Designing a nanobody against a GCN5-related N-acetyltransferase

The target was a GCN5-related N-acetyltransferase from Sulfolobales: MLIRKAEPKDIDSVADMFERMYTLNSEFDPLLQVHDEISERLKRSLVEDLKSEDSLVAVAEDGGKVIGAVRVRLERREYYIPEKMAVIEEIYVMPGYRREGVGEKLVDFVISELSKKGARSIMARFPAKNIIAESFYRKRGFREIHYEFIKRI

The starting nanobody, numbered sequentially along its chain, was: QVQLQESGGGLVQPGGSLRLSCSASGSISGIREMGWYRQALGKQRELVANIFRNGRKLYIDSVKGRFTISRDNAKNMVYLQMNSLKPEDTAVYFCNAQKGFYISYSDEDEYWGQGTQVTVSS

Modelled complex:
Amino acid sequence: MLIRKAEPKDIDSVADMFERMYTLNSEFDPLLQVHDEISERLKRSLVEDLKSEDSLVAVAEDGGKVIGAVRVRLERREYYIPEKMAVIEEIYVMPGYRREGVGEKLVDFVISELSKKGARSIMARFPAKNIIAESFYRKRGFREIHYEFIKRI
Amino acid sequence: QVQLQESGGGLVQPGGSLRLSCSASGSISGIREMGWYRQALGKQRELVANIFRNGRKLYIDSVKGRFTISRDNAKNMVYLQMNSLKPEDTAVYFCNAQKGFYISYSDEDEYWGQGTQVTVSS
């Protein structure tokens, strides 16, 4: 198994995986419903992100097949230090590979790459009610930094 | 503990149809998605179709329009209707159940059936 930066040939596989992740996220709140055009929107954003210095897309590959993916984007924080913060926006591992620590290896890879660029911290964003994602990140030393609350009006 | 049992495989001619069934039993509360995977001889296991708790269905491109995944929650059954079968569809088909994750690194939330053979040949 190999963890590497994503290439243009990976876009369809990565977009499929992220669509599956967002579909699972939709169970956590009515405002997380998946857009009808999500597949094409993911592909377009991945094409642009492979060219961008403000993002990092990585894949896990086994026997030439992509079996996991992660996307990190830099978020600007105008009033805080550091002004740019890396955020794990998407992470997904295919069924059948979870016992091999693929999610951990994907996170470790992006942390290593960001550290080479001088980053000292990284955030992850996930639905508030996703206790599995919360557990995964807490075990990796992540802690809460912000809350976003929703009120129907 | 979730137990998955597939049935409905067999030998069929090109252009034929089969319907696979998967029964789920045990501690099935918390399952967020179920799906069908297939493994052809000498190949890696690949996704075919998933159905999520909210009813959304996803298919790989090679089966779109030919295969239909469906669910009967009262019977805890998931089905794969396979129409217009091609020799390339020959594989062992596995039922899969997932309890709400996409990182899947540390929890025992994934279950597989033992598989059912589908053979498409003239």
């Amino acid at each position: 198994m190999l963890i590497r930066k994503a290439e243009p040939k990976d876009i369809d596989s990565v977009a499929d995986m992220f669509e599956r992740m967002y579909t699972l996220n939709s169970e956590f709140d009515p405002l997380l419903q998946v857009h009808d055009e999500i597949s094409e929107r993911l592909k377009r954003s991945l094409v642009e992100d492979l060219k961008s210095e403000d993002s990092l897309v990585a894949v896990a590959e086994d026997g030439g097949k992509v079996i996991g993916a992660v996307r990190v984007r830099l978020e600007r924080r105008e009033y805080y230090i550091p002004e740019k913060m890396a955020v794990i926006e998407e992470i997904y591992v295919m069924p059948g590979y979870r016992r091999e620590g693929v999610g951990e290896k994907l996170v470790d890879f992006v942390i290593s790459e960001l550290s080479k660029k001088g980053a000292r911290s990284i955030m992850a964003r996930f639905p508030a009610k996703n206790i599995i994602a919360e557990s995964f990140y807490r075990k990796r030393g992540f802690r809460e930094i912000h809350y976003e609350f929703i009120k129907r009006i | 503990q979730v137990q998955l049992q597939e049935s409905g495989g067999g030998l069929v001619q090109p252009g034929g149809s089969l319907r696979l069934s998967c029964s789920a039993s045990g501690s099935i509360s918390g399952i967020r998605e179920m799906g069908w995977y297939r493994q052809a001889l000498g190949k890696q296991r690949e996704l075919v179709a998933n159905i999520f708790r909210n009813g959304r269905k996803l298919y790989i491109d090679s089966v779109k329009g030919r295969f239909t995944i469906s669910r009967d929650n009262a019977k805890n059954m998931v089905y794969l209707q396979m129409n217009s079968l091609k020799p390339e569809d020959t594989a062992v088909y596995f039922c899969n159940a997932q309890k709400g994750f996409y990182i899947s690194y540390s929890d025992e939330d994934e279950y597989w059936g033992q598989g059912t053979q589908v053979t498409v040949s003239s």

All structures and binding effects described here came from computation, not from experiment.

1. The swap p.Tyr105Ala in CDR3 was predicted to improve binding. The tyrosine had only grazed target Arg98, whereas alanine rested against it and formed a backbone-to-backbone hydrogen bond with it. Removing the bulky ring probably let the main chains approach each other. This variant became the incumbent, the design to beat.

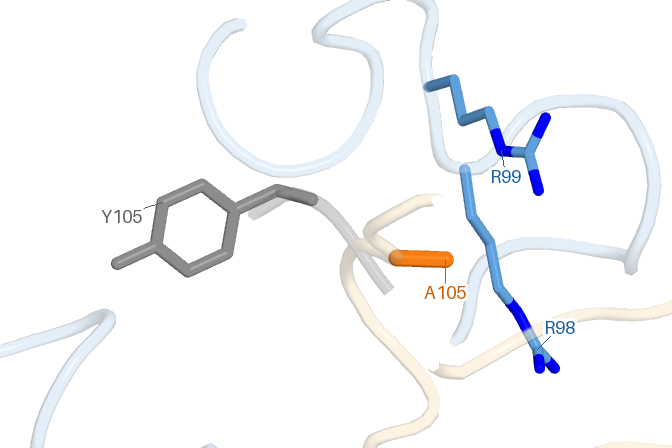
The p.Tyr105Ala site, with the old binder overlaid on the new pose, the old side chain gray, the new one orange, and target Arg98 and Arg99 blue. Only one of the repeated predictions is pictured each time, with dashes for its possible hydrogen bonds; the text counts only contacts that most of the models share.

2. With p.Tyr102Asn, also in CDR3, predicted affinity decreased. Tyrosine had lain against target Met21, Leu24, Asn25, Ile91 and Tyr92 and hydrogen-bonded to Asn25. Asparagine kept Met21, Tyr92 and a main-chain bond to target Val93, and added a hydrogen bond to the Ile91 backbone, but lost Leu24 and Asn25. It seemed too short to fill this largely hydrophobic site.

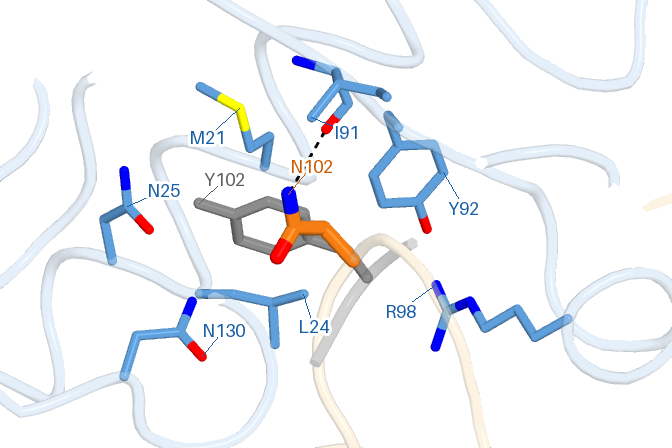
The p.Tyr102Asn swap among target Met21, Leu24, Asn25, Ile91, Tyr92, Arg98 and Asn130.

3. Predicted binding was essentially unchanged by p.Ser106Thr. Either CDR3 residue merely brushed target Arg99, so the added methyl group apparently had little to engage. The incumbent kept its serine.

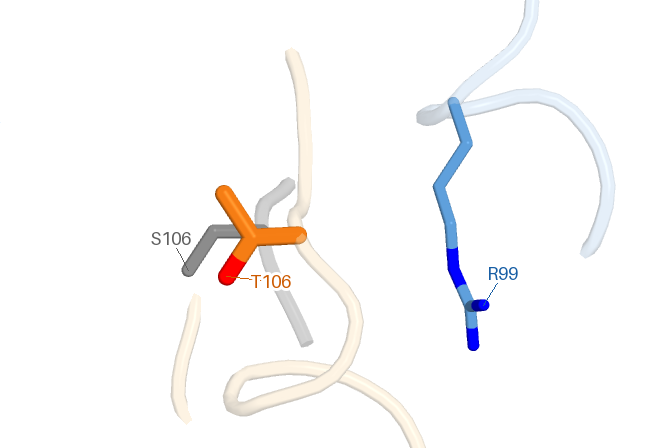
The p.Ser106Thr swap beside target Arg99.

4. The CDR3 swap p.Asp107Glu left predicted affinity about level. Both acids formed a salt bridge with target Arg99, and the longer glutamate also leaned against it. Elsewhere, binder Glu33 gained a salt bridge with target Arg98, and binder Ile103 reached target Tyr137. These additions brought no clear benefit, and aspartate stayed.

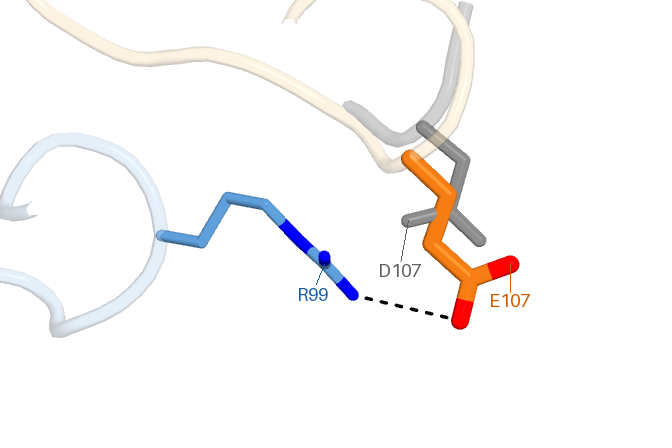
The p.Asp107Glu swap next to target Arg99.

5. In CDR2, p.Phe52Leu was predicted to weaken binding. Phenylalanine had covered target Arg20, Thr23 and Leu24 along a helix, but leucine no longer reached Leu24. Binder Glu33 gained salt bridges, while other contacts disappeared, including the hydrogen bond from binder Asn54 to target Ser26. The broad ring probably seated the loop better, and it was retained.

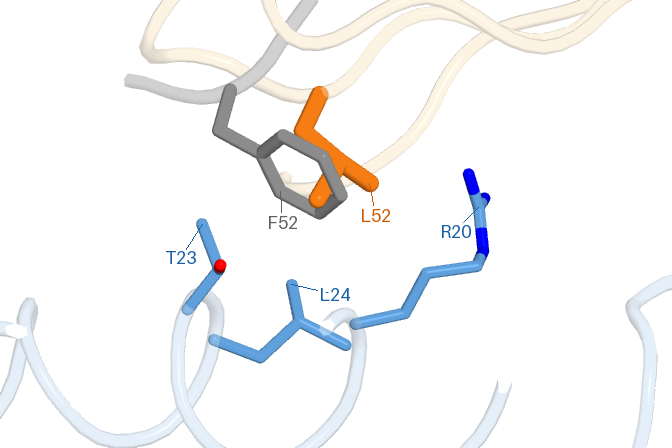
The p.Phe52Leu swap facing target Arg20, Thr23 and Leu24.

6. The modelled interface improved with p.Gln98Asn in CDR3. The shorter amide preserved a hydrogen bond to target Arg98 while giving up contact with target Pro95. Binder Ile103 gained contact with target Tyr137, but other interactions lapsed, including the salt bridge between binder Asp107 and target Arg99. The contacts did not readily explain the gain. Asn98 joined Ala105 in the new incumbent.

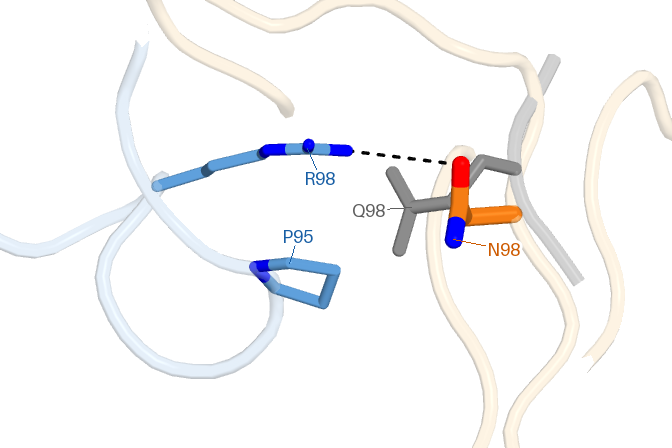
The binder's p.Gln98Asn swap near target Pro95 and Arg98.

7. The variant p.Ala105Ser made no appreciable difference to predicted binding. Serine kept the main-chain hydrogen bond with target Arg98, although it lost alanine's close packing there. Together with the tyrosine result, this suggested that the position chiefly needed a small residue. Alanine remained.

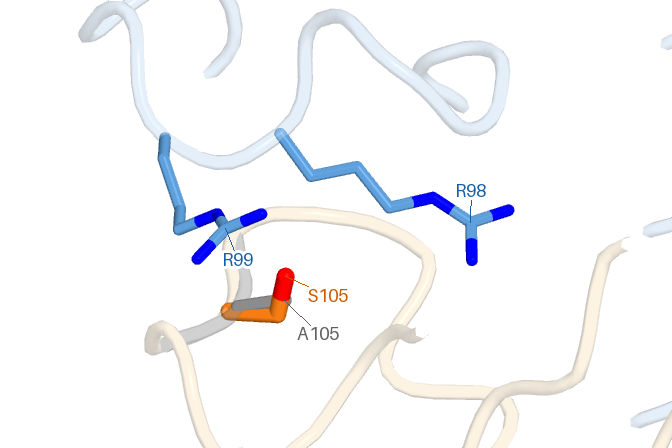
The p.Ala105Ser swap alongside target Arg98 and Arg99.

8. Predicted binding was much weaker with p.Tyr102Ile. Isoleucine still touched target Met21, Leu24 and Tyr92 and kept the backbone bond to Val93, but it could not reproduce tyrosine's hydrogen bonds to target Asn25 and Asn130. Binder Asn98 also lost its bond to target Arg98. Since asparagine had fallen short too, the site appeared to need both a large ring and a polar tip. Tyrosine stayed.

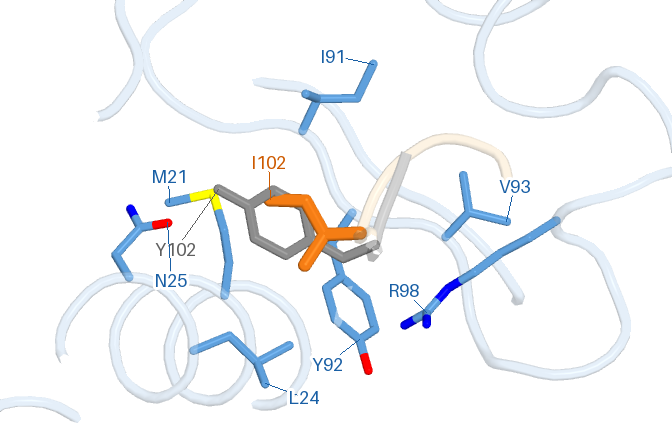
The p.Tyr102Ile swap amid target Met21, Leu24, Asn25, Ile91, Tyr92, Val93 and Arg98.

9. The CDR1 swap p.Glu33Ile was predicted to impair binding severely. Glutamate had made only glancing contact with target Leu24, Tyr92 and Arg98, yet with isoleucine the complex could not be modelled reliably, so its contacts were uncertain. The acid may have balanced nearby positive charge, as its salt bridges to target arginines in earlier variants suggested. It was kept.

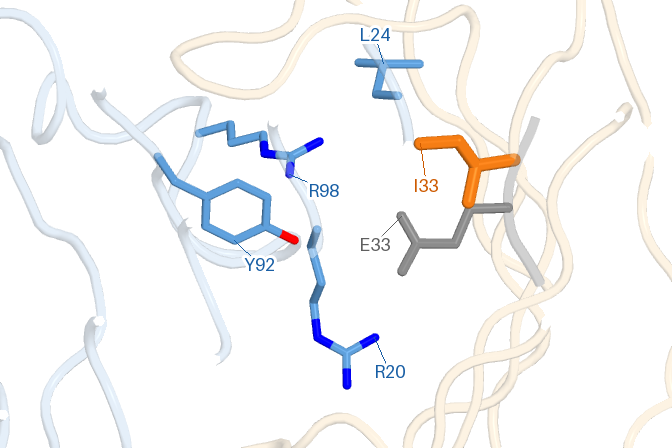
The p.Glu33Ile site with target Arg20, Leu24, Tyr92 and Arg98.

10. Predicted affinity increased with p.Leu58Met in CDR2. Both residues lay against target Glu19 and Arg20, so no new partner accounted for the gain. Flexible, unbranched methionine may have fitted more closely along the aliphatic stems of these charged side chains. Met58 was carried into the incumbent.

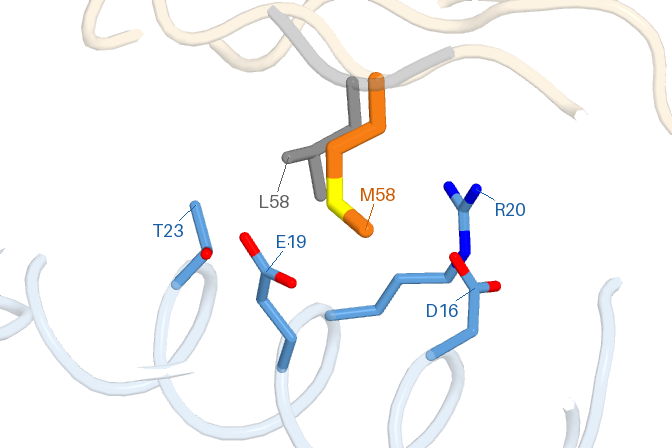
The p.Leu58Met swap opposite target Asp16, Glu19, Arg20 and Thr23.

11. With p.Arg56Thr in CDR2, the modelled interface held roughly steady. Threonine retained contact with target Thr23 but gave up arginine's salt bridge to Glu19 and its reach to Val34. That bridge evidently contributed little overall, perhaps because competition from water offsets much of the benefit of surface charge pairs. The incumbent kept arginine.

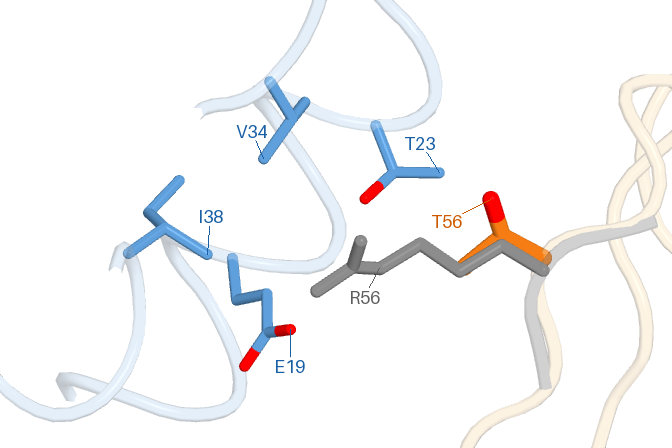
The p.Arg56Thr swap near target Glu19, Thr23, Val34 and Ile38.

12. The CDR2 charge reversal p.Arg53Glu was predicted to impair binding. Arginine had formed a salt bridge with target Glu27. Glutamate still touched that residue and hydrogen-bonded to it through the binder's backbone, but now placed negative charge beside negative charge. Repulsion was a likely cause, and binder Tyr102 also lost its bond to target Asn130. The swap was dropped.

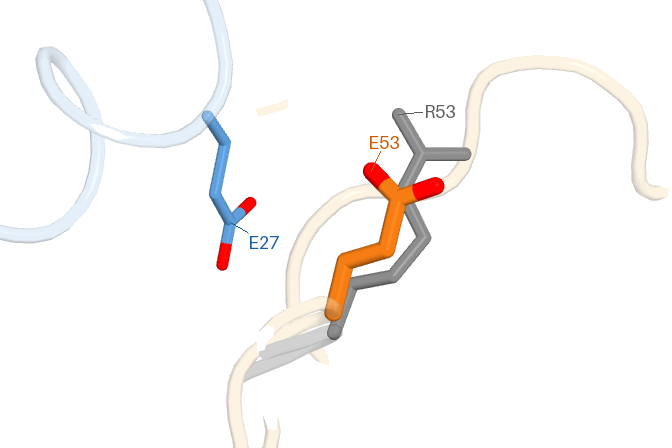
The p.Arg53Glu swap beside target Glu27.

13. The modelled interface deteriorated with p.Arg32Phe in CDR1. Arginine had rested against target Glu27, and phenylalanine kept that contact while adding target Phe28. The extra aromatic contact apparently did not make up for removing a flexible, positive side chain beside an acid, although the incumbent showed no salt bridge from this position. Arginine stayed.

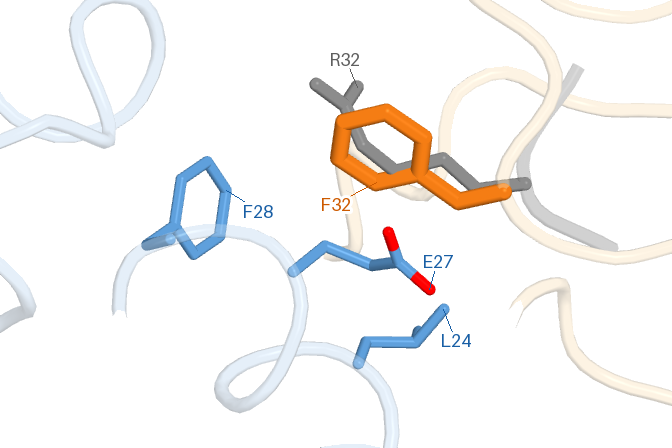
The p.Arg32Phe swap facing target Leu24, Glu27 and Phe28.

14. Predicted affinity decreased sharply with p.Glu110Met in CDR3. Methionine preserved contact with target Pro95 but could not replace glutamate's hydrogen bond to the Gly96 backbone. Binder Trp112 also lost Pro95, and binder Asn98 lost its bond to target Arg98. Despite a new salt bridge from binder Glu46 to target Lys65, the grip on this loop seemed to have loosened. Glutamate was retained.

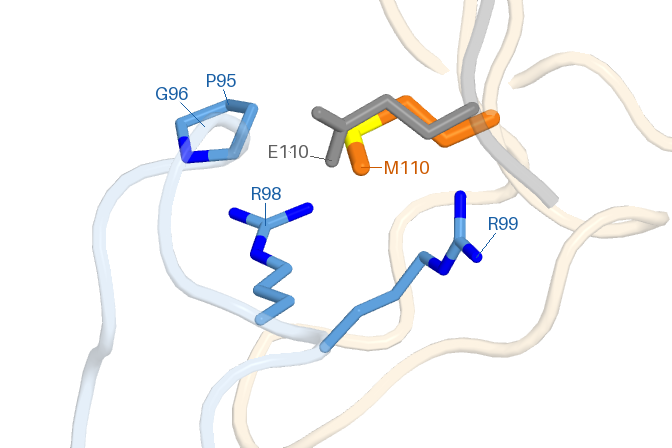
The p.Glu110Met swap against target Pro95, Gly96, Arg98 and Arg99.

15. The variant p.Arg32Tyr was predicted to weaken binding greatly. Like arginine, tyrosine touched target Glu27, but it did not pick up the Phe28 contact seen with phenylalanine. Both neutral rings had fared worse than arginine, consistent with a preference for positive charge or flexibility, though the contacts left the size of this loss unexplained. The incumbent stood.

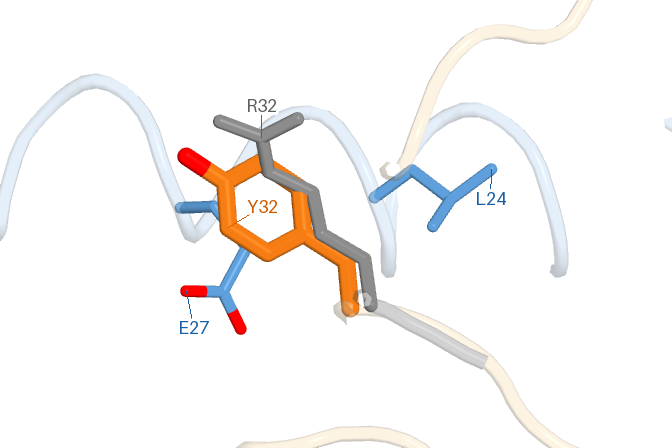
The p.Arg32Tyr swap near target Leu24 and Glu27.

16. With p.Met58Ile, predicted binding was weaker. Isoleucine met the same target residues, Glu19 and Arg20, so the list of partners again offered no explanation. Methionine had now outperformed both branched side chains, suggesting that shape mattered here beyond hydrophobicity. It remained in place.

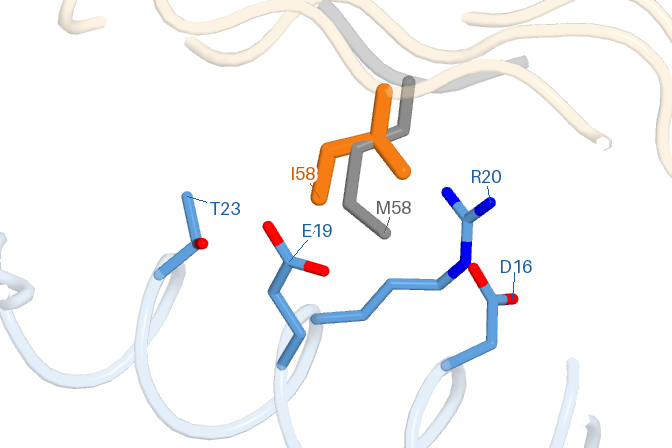
The p.Met58Ile swap opposite target Asp16, Glu19, Arg20 and Thr23.

The best design carried p.Leu58Met + p.Gln98Asn + p.Tyr105Ala. Its predicted binding was much stronger than that of the starting nanobody, and its interface was modelled with confidence. Its sequence was: QVQLQESGGGLVQPGGSLRLSCSASGSISGIREMGWYRQALGKQRELVANIFRNGRKMYIDSVKGRFTISRDNAKNMVYLQMNSLKPEDTAVYFCNANKGFYISASDEDEYWGQGTQVTVSS

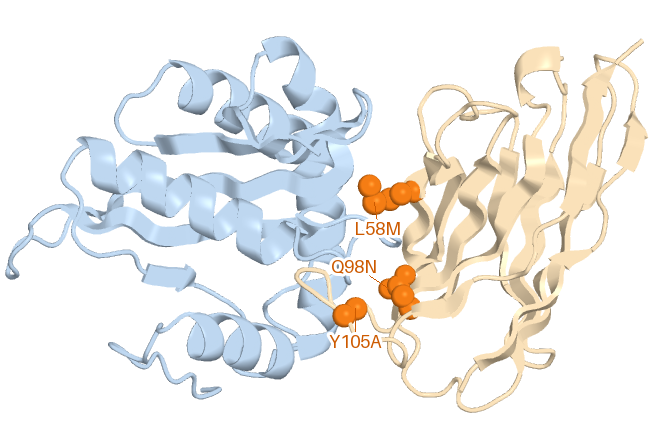
The whole final complex, with the target pale blue, the binder pale orange and the side chains that differ from the start shown as orange spheres.

The predictions favored a tyrosine at binder position 102, filling the site lined by target Met21, Leu24 and Tyr92 and hydrogen-bonding to Asn25 and Asn130. Neighboring binder Ile103 lay against target Ile91, Ala133, Phe136 and Tyr137, though it was never varied. Along the target loop from Pro95 to Arg99, the preferred binder had asparagine at 98, a small residue at 105 that allowed backbone pairing, and glutamate at 110 to bond to the Gly96 backbone.

On the target helix from Glu19 to Glu27, the models favored a broad aromatic ring at binder position 52, flexible methionine at 58, and arginines at 32 and 53 beside target Glu27. Binder positions 56, 106 and 107 tolerated the alternatives tried. The predictions argued against shrinking binder Phe52 or Tyr102, placing bulk at 105 or branching at 58, presenting an acid or an aromatic ring to target Glu27 from positions 53 and 32 respectively, and replacing binder Glu110 or, with less structural certainty, Glu33 with a hydrophobic residue.